Scientist: The target is a nuclear transport factor 2 family protein from the Terrabacteria group: MTTEQAMKAALQHYIDGFNAGDAEAILSLFAEHATLEDPVGGPVREGRQAISEFCQRATASGAKLTLVAPITGSHSNAAAMAFIADTVRNGKRVNIQAIDVMTFDDSGKIASMRAYWGPEDLKIL

The starting nanobody, numbered sequentially along its chain, is: QVQLQESGGGLVQAGGSLRLSCAASGSISSNNMWTWYRQAPGKQREWVATMYPAEITEYASSVEGRFTLSRDNAKNTVYLQMNSLKPEDTAVYYCNLVYGGRKYWGQGTQVTVSS

Here is the predicted structure of the unmutated complex.
């Protein structure tokens, strides 16, 4: 069983990992067979290799994540956060407003992550 | 309502190039997301590349630097330029469009890279 505090800490570690450019720290938060869907409606990455490649790309782009509200728990095995991601893609400064929802397995690892952002939530700066 | 048609596949020697096209029929706006996937026989479908609005692109590590996405808005078409092809790139390539809250798939186009 994972606690609300442990789930919130994991989401904070996710942010801290991106901001430090530490792809291995981020990957370590995920369960072996976890899924990652970013954005929702796009490709679903399954398992550690696919998630590792996502983490490597995102940290290599220099993504910086800033919370826009406190991390939010639930009455179950899930927690969520709202943030702005600033990054550089194709030589362009990109700002994405997103909400990540994560579920956790009994060991406290992320079992699934879904990032909500649509066409209007992505802006070129 | 929207139908996708891939084209441009074929047989090519290793080191060669191909350009895949995915054309959408019907009226679509620029607020869309295009993704190429590929599937080799006996393997799971693999993500290749995604084009987000405003031509922001993202590539799988196995193809980055070799494959390039582009689009022609007047033709409602996205292109995948594939350079420095390897036998490992042999697969059926599928185009996916996410538009208006719906997903659309093409039928796929075969790419075969011989050594």
């Amino acid at each position: 069983m994972t606690t609300e505090q442990a789930m919130k800490a994991a989401l904070q570690h996710y942010i801290d990992g991106f901001n430090a450019g530490d792809a291995e720290a981020i990957l370590s938060l995920f369960a072996e067979h976890a899924t990652l869907e970013d954005p929702v409606g796009g490709p679903v990455r399954e398992g550690r290799q696919a998630i590792s490649e996502f983490c490597q790309r995102a940290t290599a782009s220099g993504a910086k994540l800033t919370l826009v509200a406190p991390i939010t728990g639930s009455h179950s095995n899930a927690a969520a956060m709202a943030f702005i991601a600033d990054t550089v893609r194709n030589g362009k400064r990109v700002n994405i407003q997103a909400i990540d929802v994560m579920t956790f397995d009994d060991s406290g690892k992320i079992a699934s992550m879904r990032a909500y952002w649509g066409p209007e939530d992505l802006k070129i700066l | 309502q929207v139908q996708l048609q891939e084209s441009g596949g074929g047989l090519v020697q290793a080191g060669g190039s191909l350009r895949l096209s995915c054309a959408a029929s019907g009226s679509i706006s620029s607020n869309n997301m295009w993704t190429w996937y590929r599937q080799a026989p006996g393997k799971q479908r693999e993500w290749v590349a995604t084009m987000y609005p405003a031509e922001i692109t993202e590539y799988a590590s196995s193809v980055e630097g070799r494959f390039t996405l582009s689009r022609d808005n007047a033709k409602n078409t996205v292109y995948l330029q594939m350079n420095s092809l390897k036998p490992e790139d042999t697969a059926v390539y599928y185009c996916n469009l996410v538009y208006g809250g719906r997903k659309y798939w093409g039928q796929g186009t075969q790419v075969t890279v011989s050594s």

Colleague: All structures and binding outcomes here are computed predictions, not measurements.

Scientist: The first candidate is Asn31Leu in the binder's CDR1, where asparagine rests against the target's Pro119. What happens?

Colleague: It is predicted to strengthen binding and becomes the baseline. Leucine keeps that contact, and its nonpolar side chain probably suits the proline ring better than an amide does.

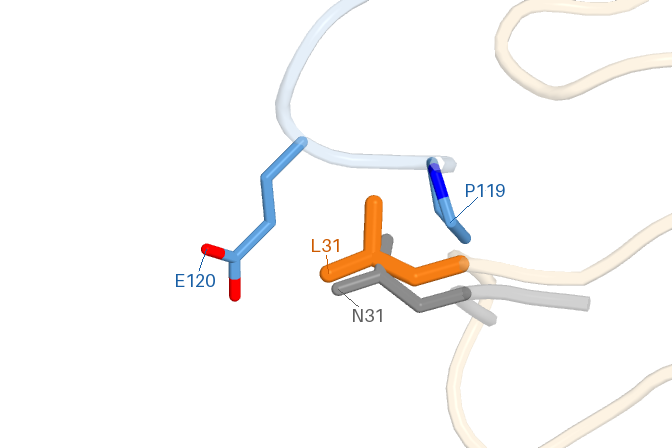
Asn31Leu beside target Pro119 and Glu120, with the old side chain gray, the new one orange and target residues blue. These views use one predicted model apiece and draw its polar contacts as dashes; the description keeps to bonds found in a majority of the models.

Scientist: What about Met33Tyr? That CDR1 methionine lies against the target's loop at Pro39 and Gly42.

Colleague: The mutation is computed to be strongly unfavorable, and no reliable binding arrangement emerges. A rigid ring may not fit where flexible methionine does.

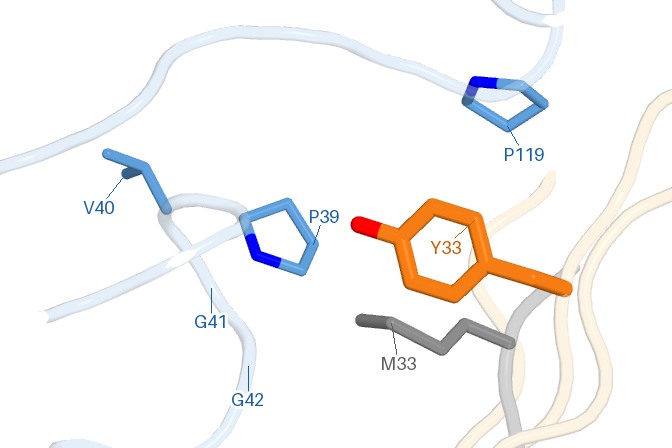
Met33Tyr with target Pro39, Val40, Gly41, Gly42 and Pro119.

Scientist: In CDR2, Glu55 only grazes the target's Asn90 and Lys92. How does Glu55Gln fare?

Colleague: It is predicted to weaken binding. Glutamine grazes the same residues, but the binder's Tyr37 loses contact with target Pro43. The negative charge may help near the lysine, though the contacts don't establish that.

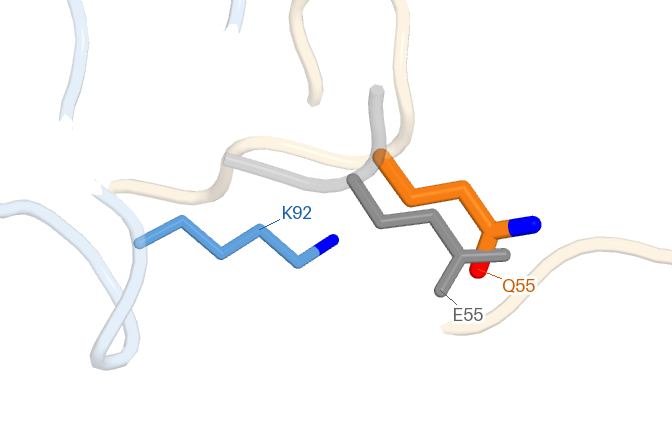
Glu55Gln with target Lys92.

Scientist: And Lys103Arg, where the CDR3 lysine touches the target's Gly41?

Colleague: That is predicted to weaken binding sharply, leaving the binder's placement uncertain. The charge is conserved, so arginine's broader tip may be the difficulty.

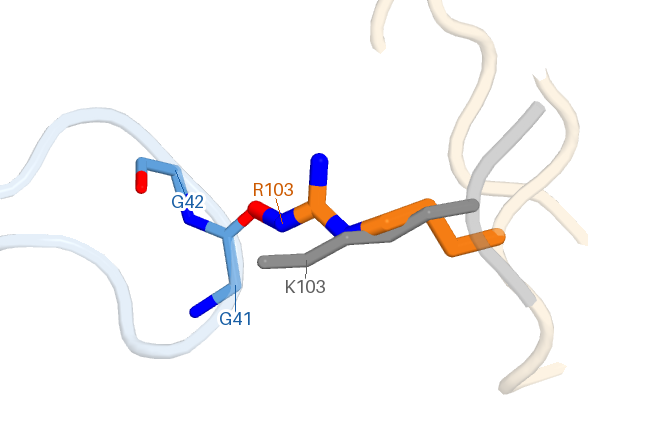
Lys103Arg with target Gly41 and Gly42.

Scientist: Pro53 in CDR2 sits against the target's Pro119. What does Pro53Gly do?

Colleague: It is computed to be unfavorable. Glycine makes no lasting contact. The binder's Ala54 loses target Lys92 and Ile124, and its Tyr37 loses Pro43, although its Glu55 gains a salt bridge to Lys92 and contact with Ile124. Removing the side chain probably costs packing and loosens the loop.

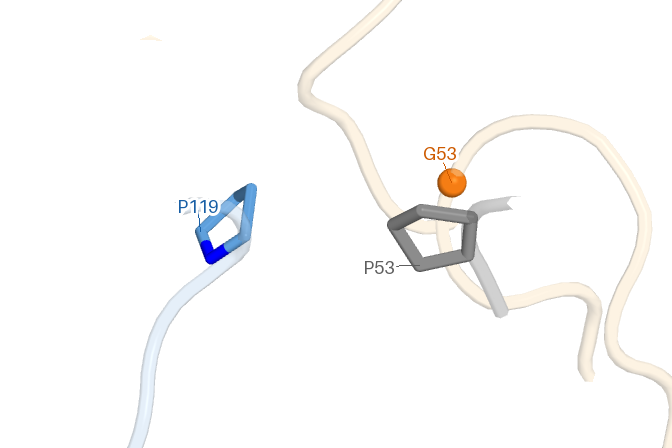
Pro53Gly with target Pro119.

Scientist: Next door, Ala54 touches the target's Ile124 and forms a backbone hydrogen bond with its Lys92. What about Ala54Leu?

Colleague: This one is computed to be favorable and joins the baseline. The hydrogen bond goes, but leucine reaches target Lys123 as well as Ile124. Covering more of that strand likely outweighs the loss.

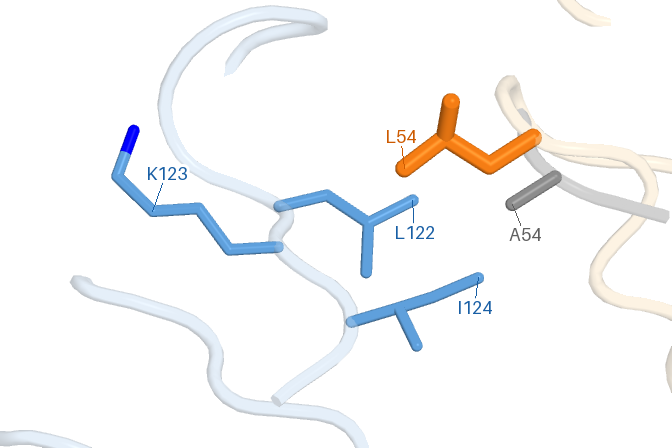
Ala54Leu with target Leu122, Lys123 and Ile124.

Scientist: Back at the proline facing target Pro119, how does Pro53Ala do?

Colleague: It is predicted to strengthen binding, so the baseline now carries Asn31Leu+Pro53Ala+Ala54Leu. Alanine keeps the contact, and the binder's Leu31 now also meets target Glu120. A methyl group may preserve packing while letting the loop settle without proline's constraint.

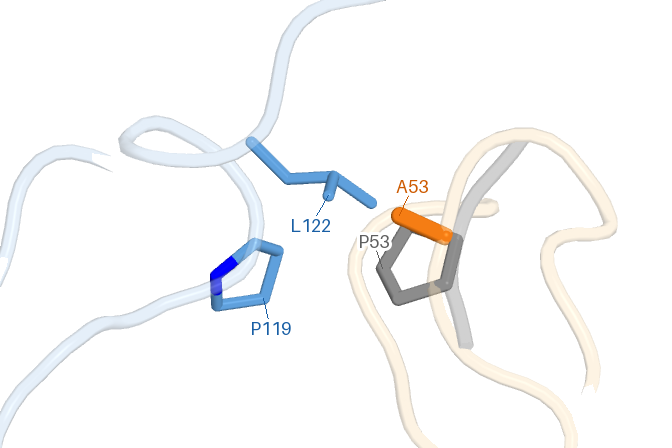
Pro53Ala with target Pro119 and Leu122.

Scientist: Thr50 in CDR2 just brushes the target's Pro43. What comes of Thr50Lys?

Colleague: It is computed to be highly unfavorable. The binder docks differently, with lysine forming a salt bridge to target Glu24 and touching Ser28. The original interface probably cannot accommodate a long, charged side chain there.

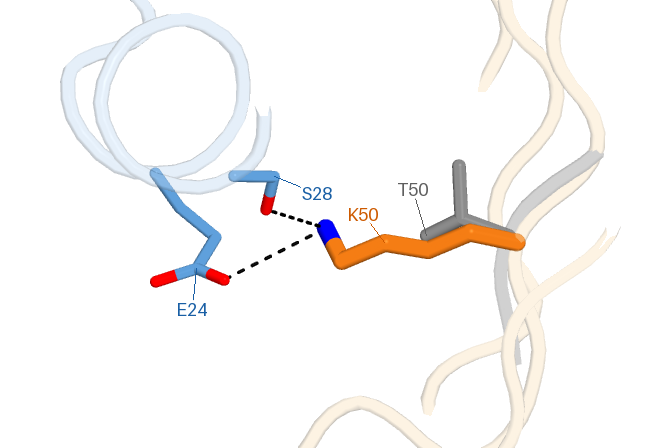
Thr50Lys with target Glu24 and Ser28, the old binder overlaid on the new pose.

Scientist: What about Leu54Gly, at the leucine covering the target's Lys123 and Ile124?

Colleague: The mutation is predicted to weaken binding. A backbone hydrogen bond to target Lys92 returns, but both packing contacts vanish, which suggests they are worth more.

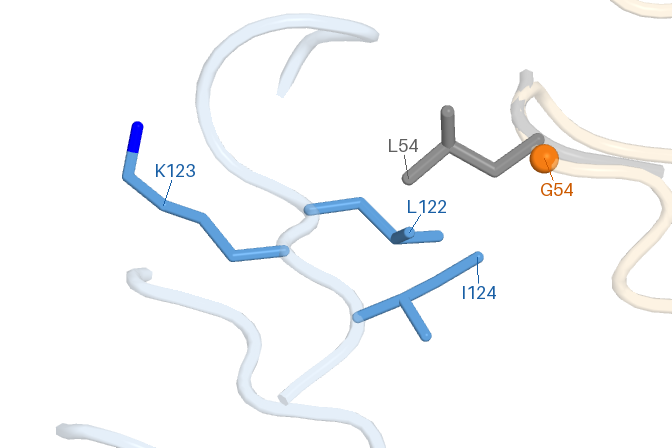
Leu54Gly with target Leu122, Lys123 and Ile124.

Scientist: Tyr52 in CDR2 lies against the target's Pro39 and Trp117. And Tyr52Gln?

Colleague: Predicted binding is much weaker. Glutamine keeps only Trp117, while the binder's Met33 and Tyr37 lose target Gly42 and Pro43, respectively. The ring seems to help seat the binder against that whole loop.

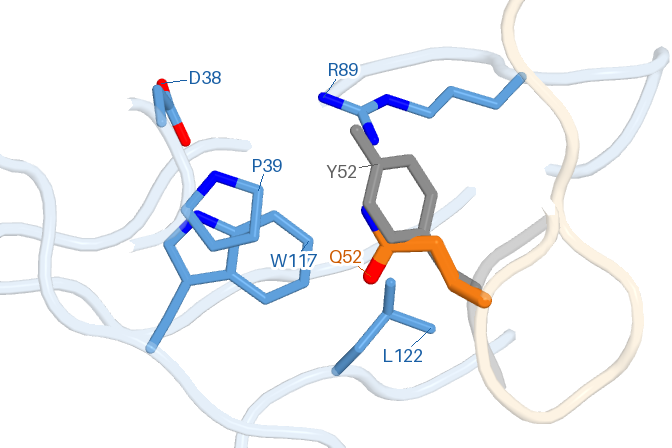
Tyr52Gln with target Asp38, Pro39, Arg89, Trp117 and Leu122.

Scientist: Leu54Ala restores the starting residue opposite target Lys123 and Ile124. How does it compare?

Colleague: It is computed to be unfavorable. Alanine touches only Ile124, again suggesting that this position needs more reach.

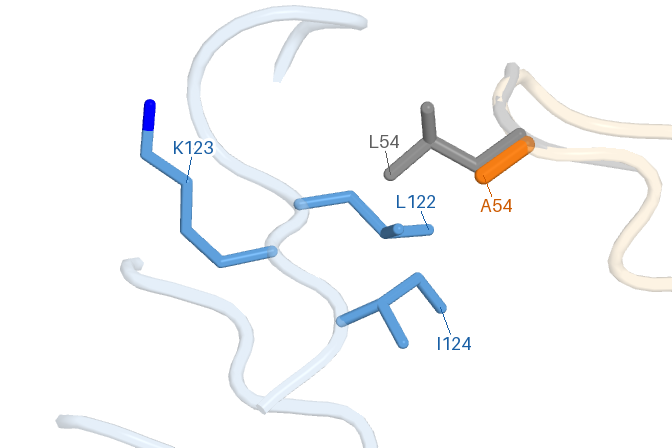
Leu54Ala with target Leu122, Lys123 and Ile124.

Scientist: Tyr59 in CDR2 hardly meets the target's Arg57. What does Tyr59Phe do?

Colleague: It is computed to be neutral, so tyrosine stays. The contact remains marginal, and the hydroxyl appears to add little.

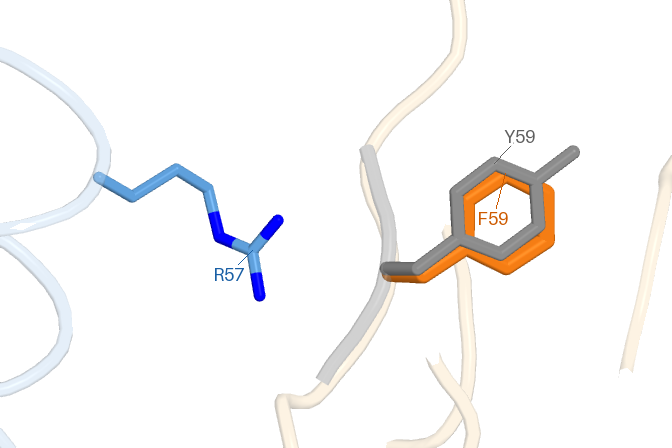
Tyr59Phe with target Arg57.

Scientist: Its neighbor Glu58 forms salt bridges with the target's Arg45 and Arg57, and also leans on the latter. What about Glu58Arg?

Colleague: That is predicted to weaken binding greatly, with no dependable pose. Reversing the charge presumably turns attraction to those arginines into repulsion.

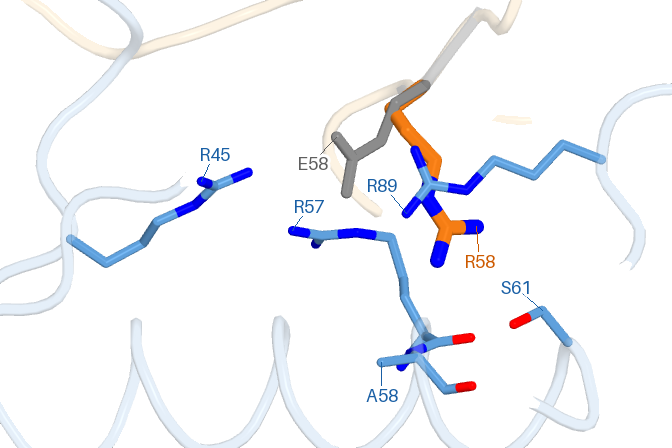
Glu58Arg overlaid on the earlier pose, with target Arg45, Arg57, Ala58, Ser61 and Arg89.

Scientist: How about Lys103Ala, at the lysine touching target Gly41?

Colleague: Predicted binding is about the same, and the baseline holds. Alanine has no persistent target contact, so the lysine seems dispensable. That fits the idea that arginine introduced a problem of its own.

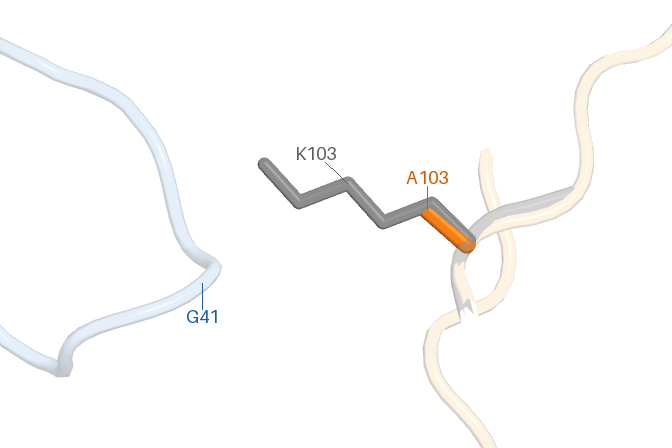
Lys103Ala with target Gly41.

Scientist: And Tyr59Gln, at the tyrosine skimming target Arg57?

Colleague: It is computed to be neutral and isn't kept. Glutamine skims the same residue, while the binder's Glu58 trades its salt bridge with target Arg45 for one with Arg89. The ring at 59 appears optional.

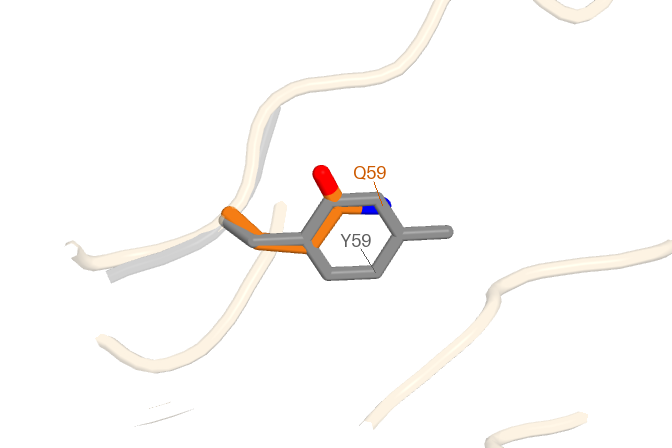
Tyr59Gln, with no target residue near enough to draw.

Scientist: What does Leu54Phe do where leucine meets target Lys123 and Ile124?

Colleague: Predicted binding hardly changes, so leucine remains. Phenylalanine touches target Leu122 and Ile124 and makes the backbone hydrogen bond to Lys92, which the binder's Ile56 now also touches. However, the binder's Leu31 loses target Glu120, and its Ala53 loses Pro119. The gains and losses may cancel.

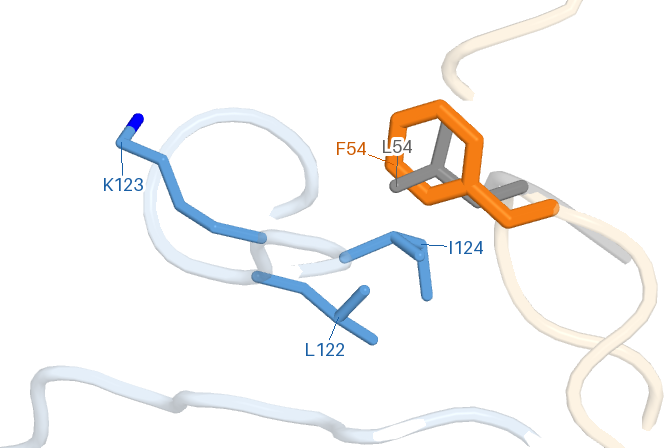
Leu54Phe with target Leu122, Lys123 and Ile124.

Scientist: Glu55 now grazes only the target's Asn90. What about Glu55Asp?

Colleague: The mutation is computed to be neutral and isn't adopted. Aspartate makes the same faint contact. Together with the glutamine result, this hints that charge matters more than length.

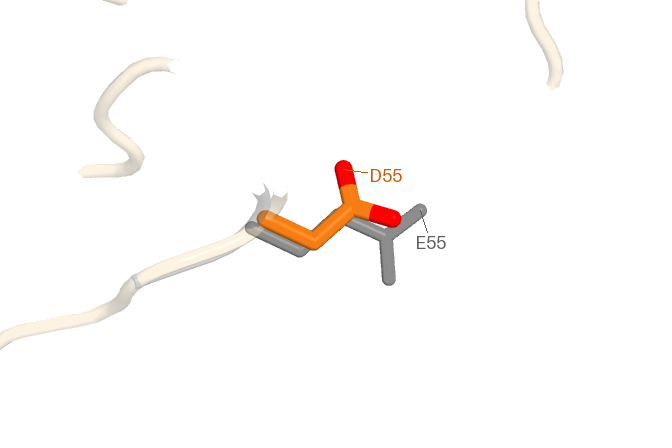
Glu55Asp, with no target residue near enough to draw.

Scientist: How does Tyr52Phe fare against target Pro39 and Trp117, which the tyrosine contacts?

Colleague: Binding is predicted to stay about level, and we keep tyrosine. Phenylalanine retains both contacts, so the ring probably matters and the hydroxyl does not.

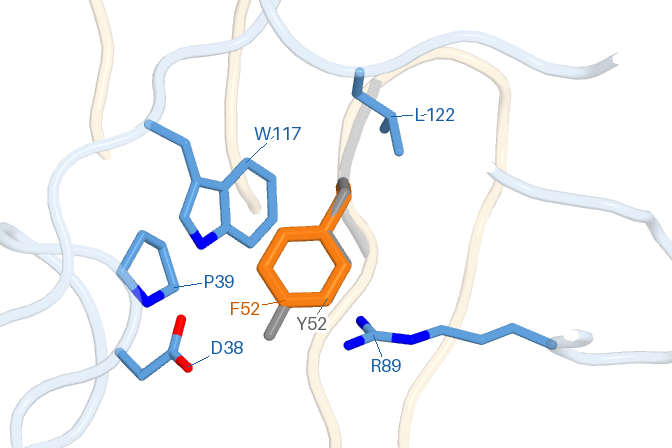
Tyr52Phe with target Asp38, Pro39, Arg89, Trp117 and Leu122.

Scientist: And Ala53Tyr, where alanine rests on the target's Pro119?

Colleague: It is predicted to weaken binding. Tyrosine still touches Pro119, so the contacts don't explain the drop, though crowding is plausible.

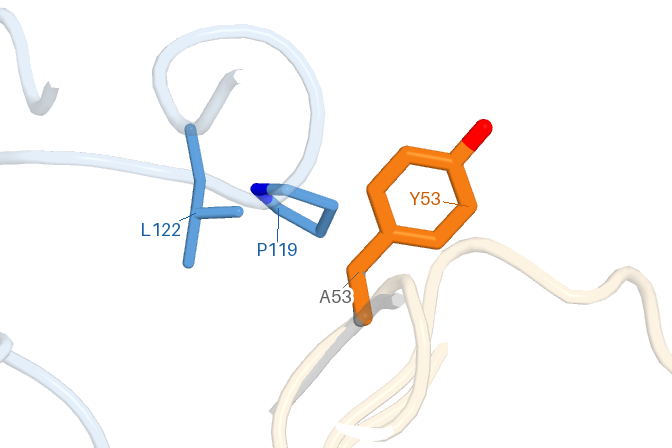
Ala53Tyr with target Pro119 and Leu122.

Scientist: Which design comes out best overall?

Colleague: The baseline with Asn31Leu+Pro53Ala+Ala54Leu, which is predicted to bind far better than the start and has a confidently modelled interface: QVQLQESGGGLVQAGGSLRLSCAASGSISSLNMWTWYRQAPGKQREWVATMYALEITEYASSVEGRFTLSRDNAKNTVYLQMNSLKPEDTAVYYCNLVYGGRKYWGQGTQVTVSS

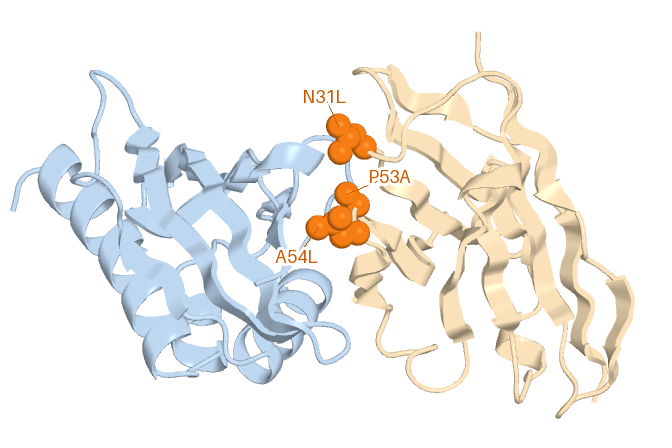
The final complex, with the target pale blue, the binder pale orange and side chains that differ from the start as orange spheres.

Scientist: So what does this target want from a binder?

Colleague: The predictions favor nonpolar side chains of the right size along the target's stretch from Pro119 to Ile124: leucine at binder position 31, a small alanine at 53, and leucine or phenylalanine at 54. They also favor an aromatic ring at 52 against target Pro39 and Trp117, methionine over tyrosine at 33, glutamate at 58 facing the target's arginines, and an acidic residue at 55.

The binder's framework residues Tyr37 and Trp47 meet target Pro43, its Ile56 covers Arg89, Val94, Leu122 and Ile124, and its Thr57 hydrogen-bonds to Asn90. None of these was varied, so their preferences are unknown. Position 59 looks tolerant, and 103 accepts alanine.

The predictions argue against glycine or tyrosine at binder position 53, a small residue at 54, glutamine at 52 or 55, lysine at 50, and arginine at 58 or 103.